The target is a DNA-binding/molybdate-binding domain-containing protein.

Target sequence: MKVSARNQLVGKVVDIIEGAVNNEVILSLAHGEKLATIITKESCDTLHIKKDGEAIAIIKAPWVVLALPDCGLNFSARNQFTGKVTHLSQGAVNSTVHLETTKGLELTAVITNESLQEMQLAKGSEVLALVKASSVIVATRK

Starting minibinder sequence: SLNLSSEEERERAIKAIKKMIEGYEVDLEYYNSELEDIKDMMENGYEFAAEYDPHEEYEEYAAQREQVKAMLRLLRRMLKALQ

Computed backbone of the complex, before any changes:
């Protein structure tokens, strides 16, 4: 199985909420998952972001934060996905964690080996994947 | 003649180095995959938000990959010296 180090998620723009400097762009992804992104108004204009248009969400695997669902904390991250670990690749210092959300969306995270051990993650473990809306890189096709 | 304690220490060192090599080989595949994905994005007509520079990201990951390759060369030399 080829291991992908980044999340490149094709989405459809379903809402754009304009702010003074930034816009919030809501994407509909595969399997009915939603993703909130925050980009500058300039980037929205340059990328021609429009409702019903296509956009690509790029989320670096190290910027996907993993938490245990029962850790007793509430998180401020706009994007929170419950899922299960499907595959682990342990490197020298960090491990790549592949997960599938409850709706079936595949995501990849990279965490330290220390965190992996502390969380006792294994294939089948339930996890909460957290992604800040401002951490999502937005791209479009020409 | 070689005593058992010295042979046990040598075998433990060999196992530890092999485990480290396996870990850095996983890291190498991670960076290879990341670099290929970035290259594909740059070559396939995507436009990116202004705050993201795929060329800079490529250079960063390429530098990390070279560090992993250097570590692997060192570890493989150490392994050869113990065998």
């Amino acid at each position: 199985m080829k291991v992908s180090a980044r999340n490149q998620l094709v989405g459809k723009v379903v809402d754009i909420i304009e702010g003074a400097v930034n816009n919030e762009v809501i994407l509909s992804l595969a399997h009915g998952e939603k993703l909130a992104t925050i980009i500058t108004k300039e980037s929205c204009d340059t990328l021609h972001i429009k409702k019903d248009g296509e956009a690509i969400a790029i989320i670096k695997a190290p910027w996907v934060v993993l938490a245990l669902p029962d850790c007793g904390l509430n998180f401020s991250a706009r994007n929170q996905f419950t899922g299960k670990v499907t595959h682990l690749s342990q490197g020298a210092v960090n491990s790549t964690v592949h997960l599938e959300t409850t709706k079936g969306l595949e995501l990849t995270a990279v965490i330290t080996n220390e965190s992996l051990q502390e969380m006792q993650l294994a294939k089948g473990s339930e996890v909460l994947a957290l992604v800040k809306a401002s951490s999502v890189i937005v791209a479009t096709r020409k | 003649s070689l005593n058992l304690s010295s042979e046990e220490e040598r075998e433990r060192a060999i196992k530890a180095i092999k485990k480290m090599i396996e870990g850095y080989e996983v890291d190498l595949e991670y960076y290879n995959s990341e670099l290929e994905d970035i290259k594909d994005m740059m070559e396939n007509g995507y436009e990116f938000a202004a705050e993201y520079d795929p060329h800079e990201e490529y250079e960063e990951y390429a530098a990390q990959r070279e560090q992993v390759k250097a570590m692997l060369r060192l570890l493989r030399r150490m392994l050869k010296a113990l065998q």

All structures and binding outcomes here are computational predictions, and none has been measured.

## Trial 1: I38L and E47R

The I38L/E47R variant is predicted to bind on par with the template, meaning the best design so far, here the starting one. In the binder's first helix, L38 rests against target R6, which I38 only grazes. On the binder's strand, R47 keeps the backbone hydrogen bond to target T140 and trades contact with K142 for contact with target T46 and L47. Meanwhile, binder D37 and Y46 lose their packing against target R6 and R141, respectively. Gains and losses may cancel, and neither change is kept.

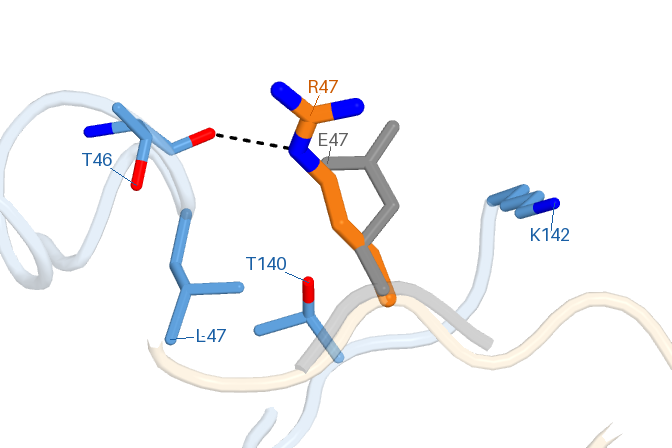
E47R near target T46, L47, T140 and K142, with the old side chain gray, the new one orange and target residues blue. Only one of the repeated predictions is pictured each time, with dashes for its possible hydrogen bonds; only those that persist from model to model count as bonds in the text.

## Trial 2: E34D and D37P

The predicted verdict on E34D with D37P is reduced binding, so both are dropped. In the template's first helix, E34 forms a salt bridge with target R6, and D37 hydrogen-bonds to target S4. The variant cannot be placed reliably on the target, so its contacts are unknown. Aspartate has less reach than glutamate, and proline, lacking a backbone NH, tends to disrupt a helix. Either could be responsible.

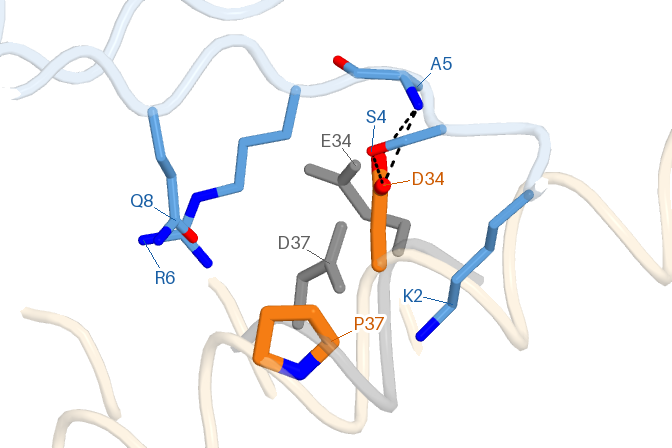
E34D and D37P beside target S4, A5, R6 and Q8.

## Trial 3: Y46I

If Y46I is introduced, binding is expected to stay about the same. On the binder's strand, Y46 lies against target I56 and R141 and hydrogen-bonds to the latter. Isoleucine retains only the packing with R141, though new polar contacts appear elsewhere, including a salt bridge from binder D37 to target K2. The tyrosine therefore seems replaceable in this setting, but the template keeps it.

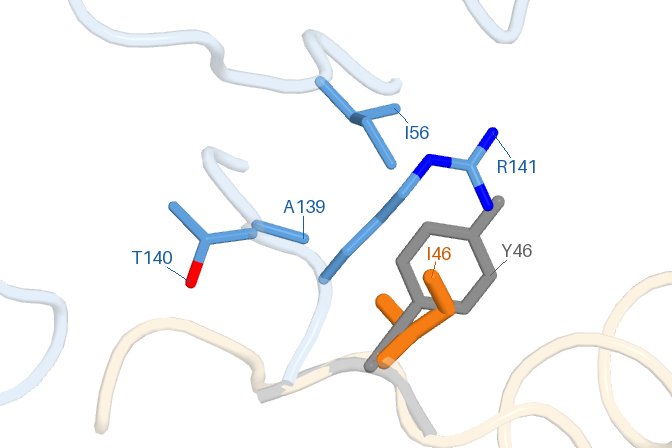
Y46I among target I56, A139, T140 and R141.

## Trial 4: E47L

Predicted affinity after E47L is essentially unchanged. Like glutamate, leucine lies alongside target K142 while its backbone hydrogen-bonds to target T140. Pairing between strands uses main-chain atoms, which probably explains why glutamate, arginine and leucine can all serve here. The change is not adopted.

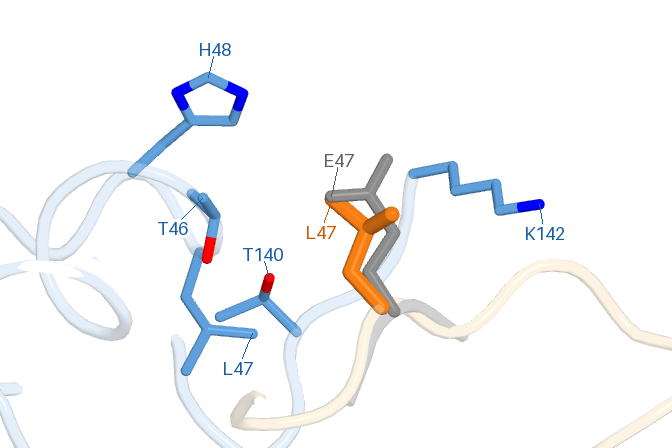
E47L with target T46, L47, H48, T140 and K142.

## Trial 5: D37M and E47L

In the D37M/E47L variant, modelled recognition of the target is intact but no better. Methionine gives up the aspartate's hydrogen bond to target S4 and instead nestles against S4 and R6. Binder L47 behaves as before, and binder E34 gains hydrogen bonds to the backbone of target A5 and R6. The exchange looks even, and the starting design remains the template.

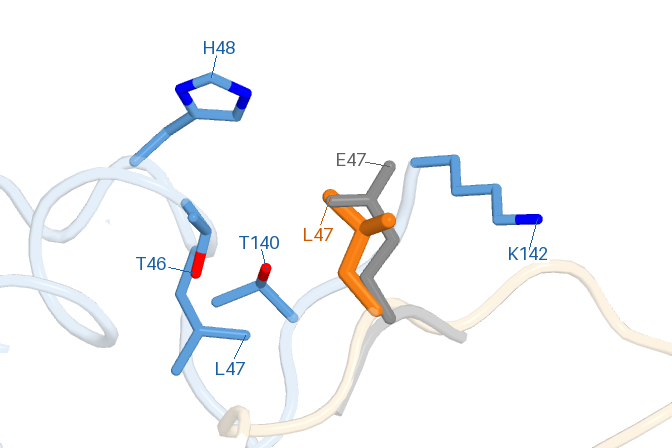
E47L, shown without its partner change, near target T140 and K142.

## Trial 6: E34L

The E34L variant is predicted to bind more strongly than the template. Leucine preserves the packing against target A5 and R6 but gives up the salt bridge to R6, and binder D37 also stops leaning on that arginine. An exposed salt bridge can be worth little, since both charges are already well solvated by water. Covering the alanine's methyl group and the arginine's hydrocarbon stem with leucine may be worth more. E34L enters the template.

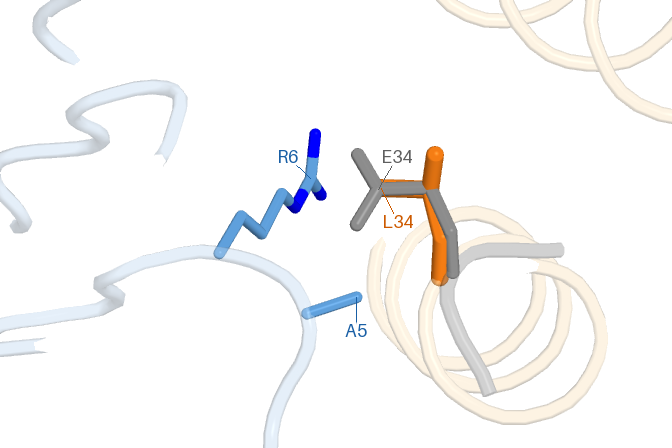
E34L against target A5 and R6.

## Trial 7: L34E and E57D

The computed verdict on L34E with E57D is unchanged binding. Restoring glutamate at 34 restores its salt bridge to target R6, and binder D37 and I38 also settle against that residue. In the second helix, D57 maintains the salt bridges that E57 makes with target R6 and K60. Undoing the previous gain might be expected to cost something, so either E57D compensates or leucine's advantage is modest. The template retains L34 and E57.

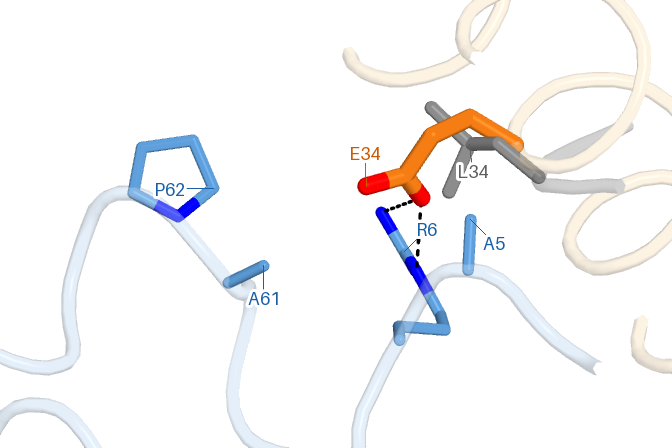
L34E near target A5, R6, A61 and P62.

## Trial 8: Y30F and S33M

If Y30F and S33M are introduced, binding is predicted to weaken. Both lie in the first helix. F30 touches target A5 and V110 just as tyrosine does, while M33 reaches target V3, which serine merely brushes. These contacts do not explain the decline. Losing the tyrosine hydroxyl or crowding the target's N-terminal loop with methionine could matter, but the pair cannot tell us which. Neither is carried forward.

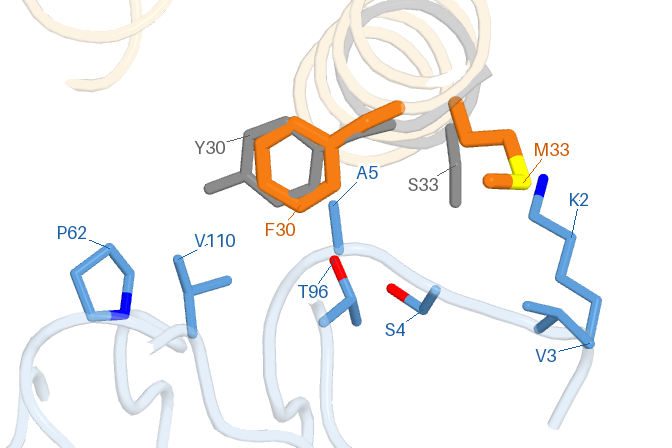
Y30F and S33M near target V3, S4, A5 and V110.

## Trial 9: Y46E and E57D

Expected affinity after Y46E with E57D is reduced. E46 still contacts target I56 and R141 and forms a salt bridge with the arginine. However, neighboring binder G45 loses its backbone hydrogen bond to target K142, and D57 pairs with target K60 but no longer with R6. Since E57D is tolerated in trial 7, suspicion leans toward placing a charge beside nonpolar I56, although the two changes are not separated here. Both are discarded.

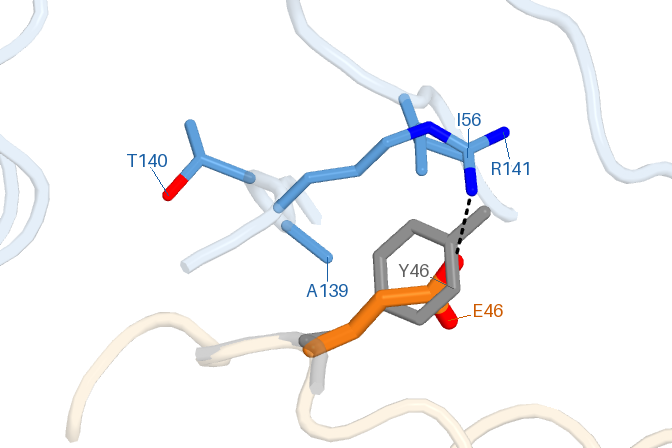
Y46E facing target I56, A139, T140 and R141.

## Trial 10: Y30L

In the Y30L variant, modelled recognition of the target is far poorer. Tyrosine spans target A5 and V110, whereas leucine reaches only A5. Because this is a lone change, the loss belongs to position 30. Being hydrophobic is apparently not enough: the site seems to need the length and flat face of an aromatic ring. Y30 stays.

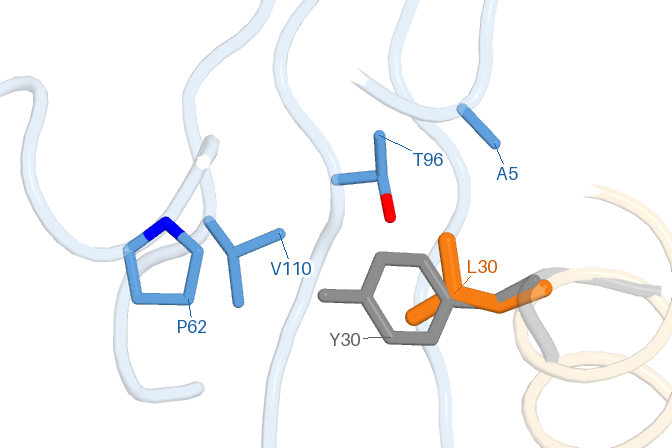
Y30L among target A5, P62, T96 and V110.

## Trial 11: D37M and E47L

The D37M/E47L variant, now built with L34 in place, is predicted to bind more strongly than the template. In this background, D37 forms a salt bridge with target K2, hydrogen-bonds to S4 and touches Q8. Methionine replaces that with packing across target A5, R6 and Q8, while binder L47 preserves the contacts with target T140 and K142. Binder Y30 gains a hydrogen bond to the backbone of target A5, though F48 slips away from target I58.

The same pair is neutral in trial 5, so context matters. L34 and M37 sit about a helical turn apart and may form a continuous nonpolar surface over the target's loop. Both changes join the template.

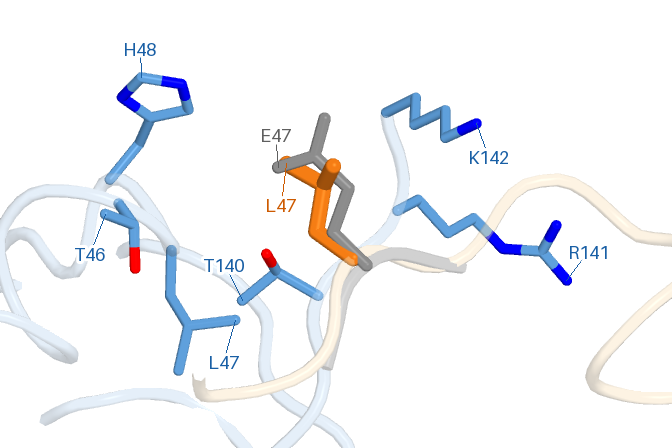
E47L near target T46, L47, T140, R141 and K142.

## Trial 12: Y30I and Y46I

The predicted verdict on Y30I with Y46I is sharply reduced binding. The pair removes Y30's contacts with target A5 and V110 and Y46's hydrogen bond to target R141, and no trustworthy bound arrangement emerges. Y46I alone is tolerated on the starting design, whereas Y30L alone is very costly, so losing the ring at 30 is the likelier cause. The template keeps both tyrosines.

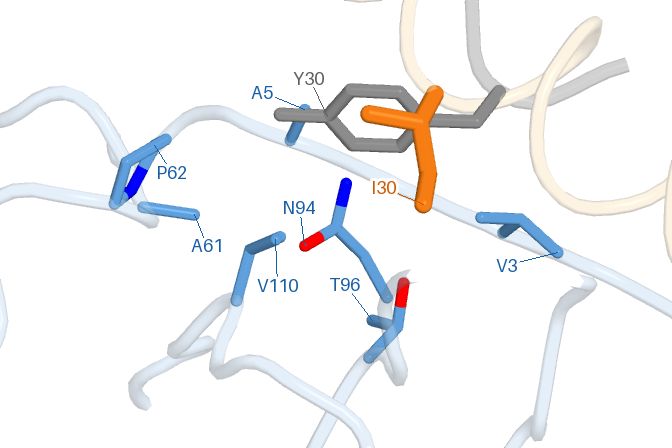
Y30I near target V3, A5, P62, T96 and V110.

## Trial 13: D27N and F48M

If D27N and F48M are introduced, binding should stay about the same, according to the prediction. In the first helix, D27 lies against target G91 and hydrogen-bonds to the backbone of A92. Asparagine, which can both donate and accept hydrogen bonds, keeps these contacts and extends the network to target V93 and N94. On the strand, M48 only skims target A139, where phenylalanine sits snugly. A gain at one site may offset a loss at the other, and neither change is kept.

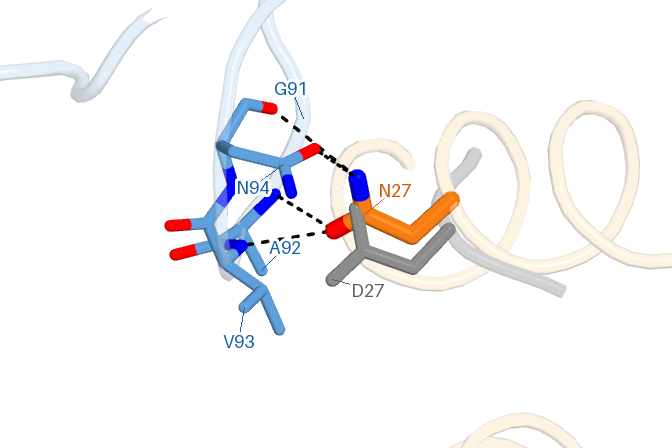
D27N beside target G91, A92, V93 and N94.

## Trial 14: E51G

Computed affinity after E51G is roughly unchanged. This binder loop residue loses its hydrogen bond to target S43, and glycine makes no lasting contact in its place. Elsewhere, binder F48 regains contact with target I58. The glutamate's hydrogen bond appears dispensable, but removing it brings no advantage, so E51 remains.

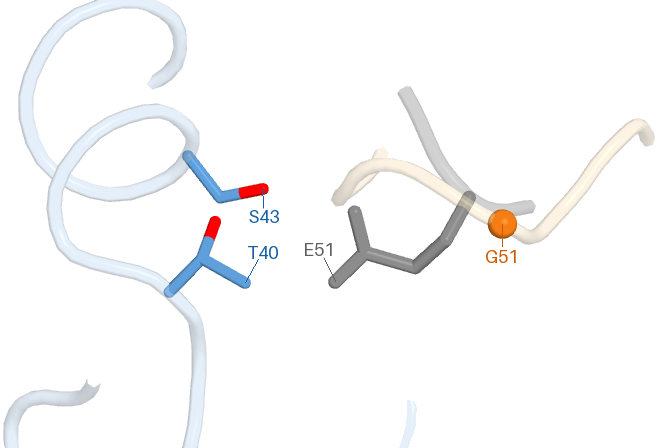
E51G near target T40 and S43.

## Trial 15: F48Y and Y61M

In the F48Y/Y61M variant, recognition of the target is predicted to be better. Y48 covers both target I58 and A139, where the template's phenylalanine touches only A139. Binder Y46 also gains contact with target A139 and T140, while E51 lets go of target S43. In the second helix, Y61 only brushes target K60, and M61 has no consistent partner on the target. Closer seating of the strand is a plausible explanation, but an indirect effect of Y61M cannot be excluded. Both changes pass into the template.

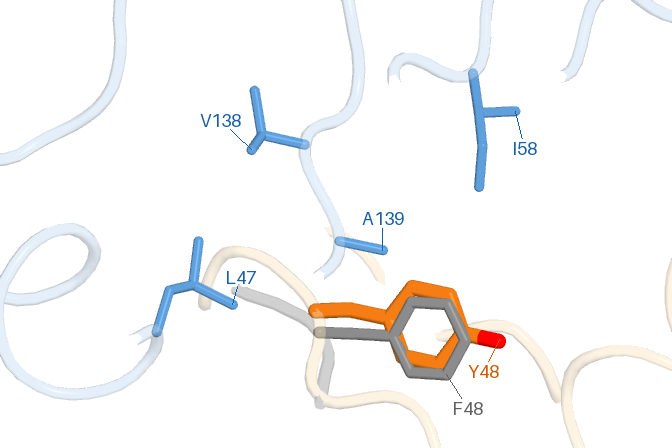
F48Y with target L47, I58, V138 and A139.

## Trial 16: D27L and E51Q

The D27L/E51Q variant is expected to bind far more weakly than the template. Its position on the target is too uncertain to read contacts from. E51 now hardly meets target S43, and even glycine is tolerated there, so D27L is the stronger suspect. Leucine is similar in shape to aspartate but cannot hydrogen-bond to the backbone of target A92, and it may leave that polar group covered without a partner. Both changes are set aside.

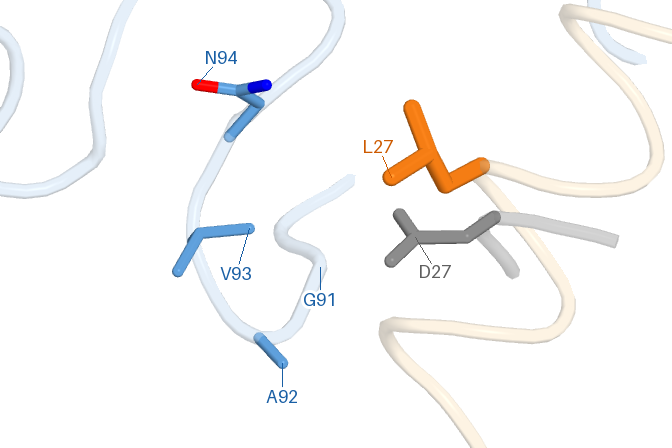
D27L beside target G91, A92, V93 and N94.

## Trial 17: Y30I and E57S

The modelled verdict on Y30I with E57S is greatly reduced binding, and no dependable complex is obtained. Isoleucine lacks the ring and hydroxyl with which Y30 engages target A5 and V110, and serine cannot replace E57's salt bridge to target R6. The result fits the other aliphatic replacements at 30, so it says little about E57S itself. The template is left as it is.

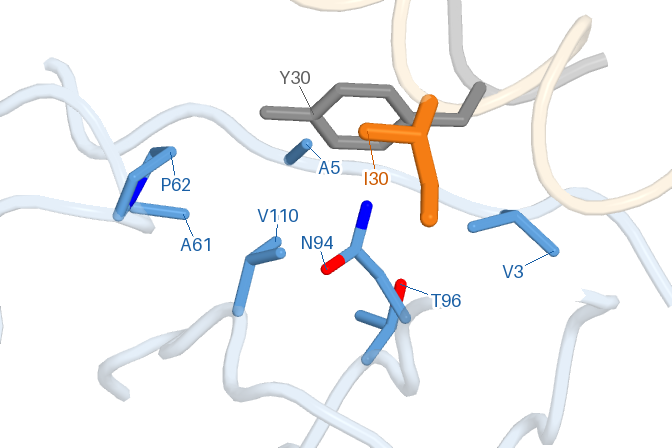
Y30I among target A5, A61, P62, N94 and V110.

## Trial 18: Y46H and A50V

If Y46H and A50V are introduced, binding is expected to weaken severely. In the template, Y46 spreads over target I56, A139, T140 and R141, and the backbone of loop residue A50 hydrogen-bonds to target S43. The variant has no well-defined binding mode. Histidine is smaller and more polar than tyrosine, while branched valine could crowd the loop where it meets the target's helix. The blame cannot be divided, and neither change is retained.

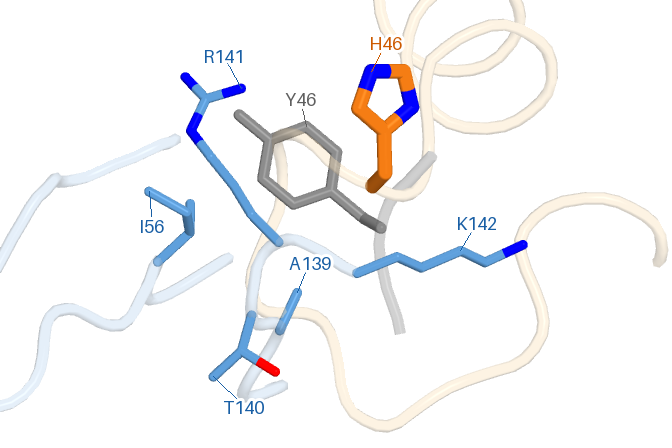
Y46H near target I56, A139, T140 and R141, with the variant overlaid on the earlier design's pose.

## Trial 19: Y24K and D27N

Predicted affinity after Y24K with D27N is much reduced. In the template's first helix, Y24 rests on target A92 while D27 hydrogen-bonds to its backbone, but the variant cannot be positioned with any certainty. D27N is compatible with this loop in trial 13, which points toward Y24K, although the backgrounds differ. A flexible, charged lysine is probably a poor substitute for a ring lying over an alanine. Both changes are rejected.

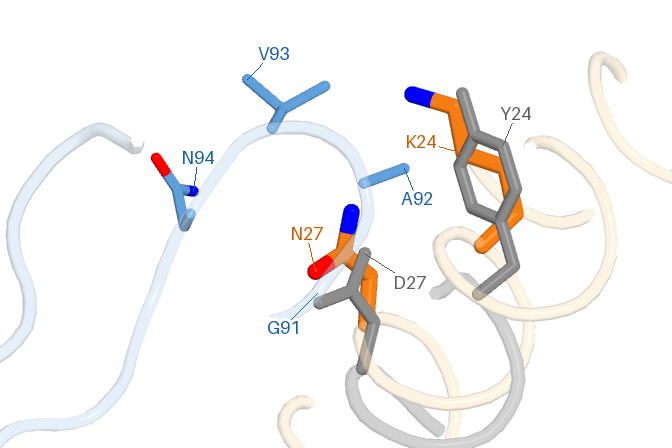
Y24K and D27N beside target G91, A92, V93 and N94.

## What the target wants

The best design is the template from trial 15, carrying E34L, D37M, E47L, F48Y and Y61M. It is predicted to bind far better than the starting design, and its interface is modelled with confidence.

Final sequence: SLNLSSEEERERAIKAIKKMIEGYEVDLEYYNSLLEMIKDMMENGYLYAAEYDPHEEYEEMAAQREQVKAMLRLLRRMLKALQ

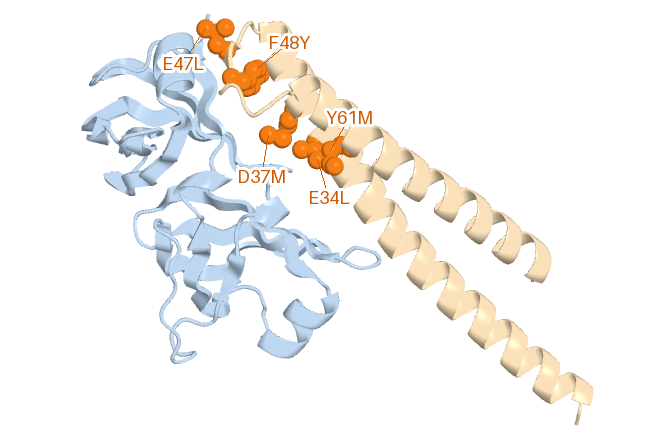
The whole final complex, with the target pale blue, the binder pale orange and side chains that differ from the start as orange spheres.

Along the binder's first helix, the predictions most clearly favor tyrosine at 30, reaching target A5 and V110. Every replacement tried there belongs to a poorer variant. At the target's G91–A92 loop, they favor a small hydrogen-bonding residue at 27, aspartate or possibly asparagine, with Y24 beside it. Over target A5, R6 and Q8, they prefer nonpolar L34 and M37 to the original acids. An acidic residue at 57 in the second helix supplies a charge partner for target R6, though its necessity is not tested alone.

The binder's strand and flanking loops hold on through backbone hydrogen bonds to target V138, T140 and K142. Here the predictions favor a bulky, largely nonpolar residue at 46 and an aromatic one at 48, with tyrosine at both in the best design, covering target I56, I58 and A139. Position 47 accepts varied side chains, and the side chain at 51 appears expendable.

Above all, the predictions argue against an aliphatic residue at 30. On the weaker evidence of paired changes, they also discourage leucine at 27, lysine at 24, proline at 37, glutamate or histidine at 46 and valine at 50.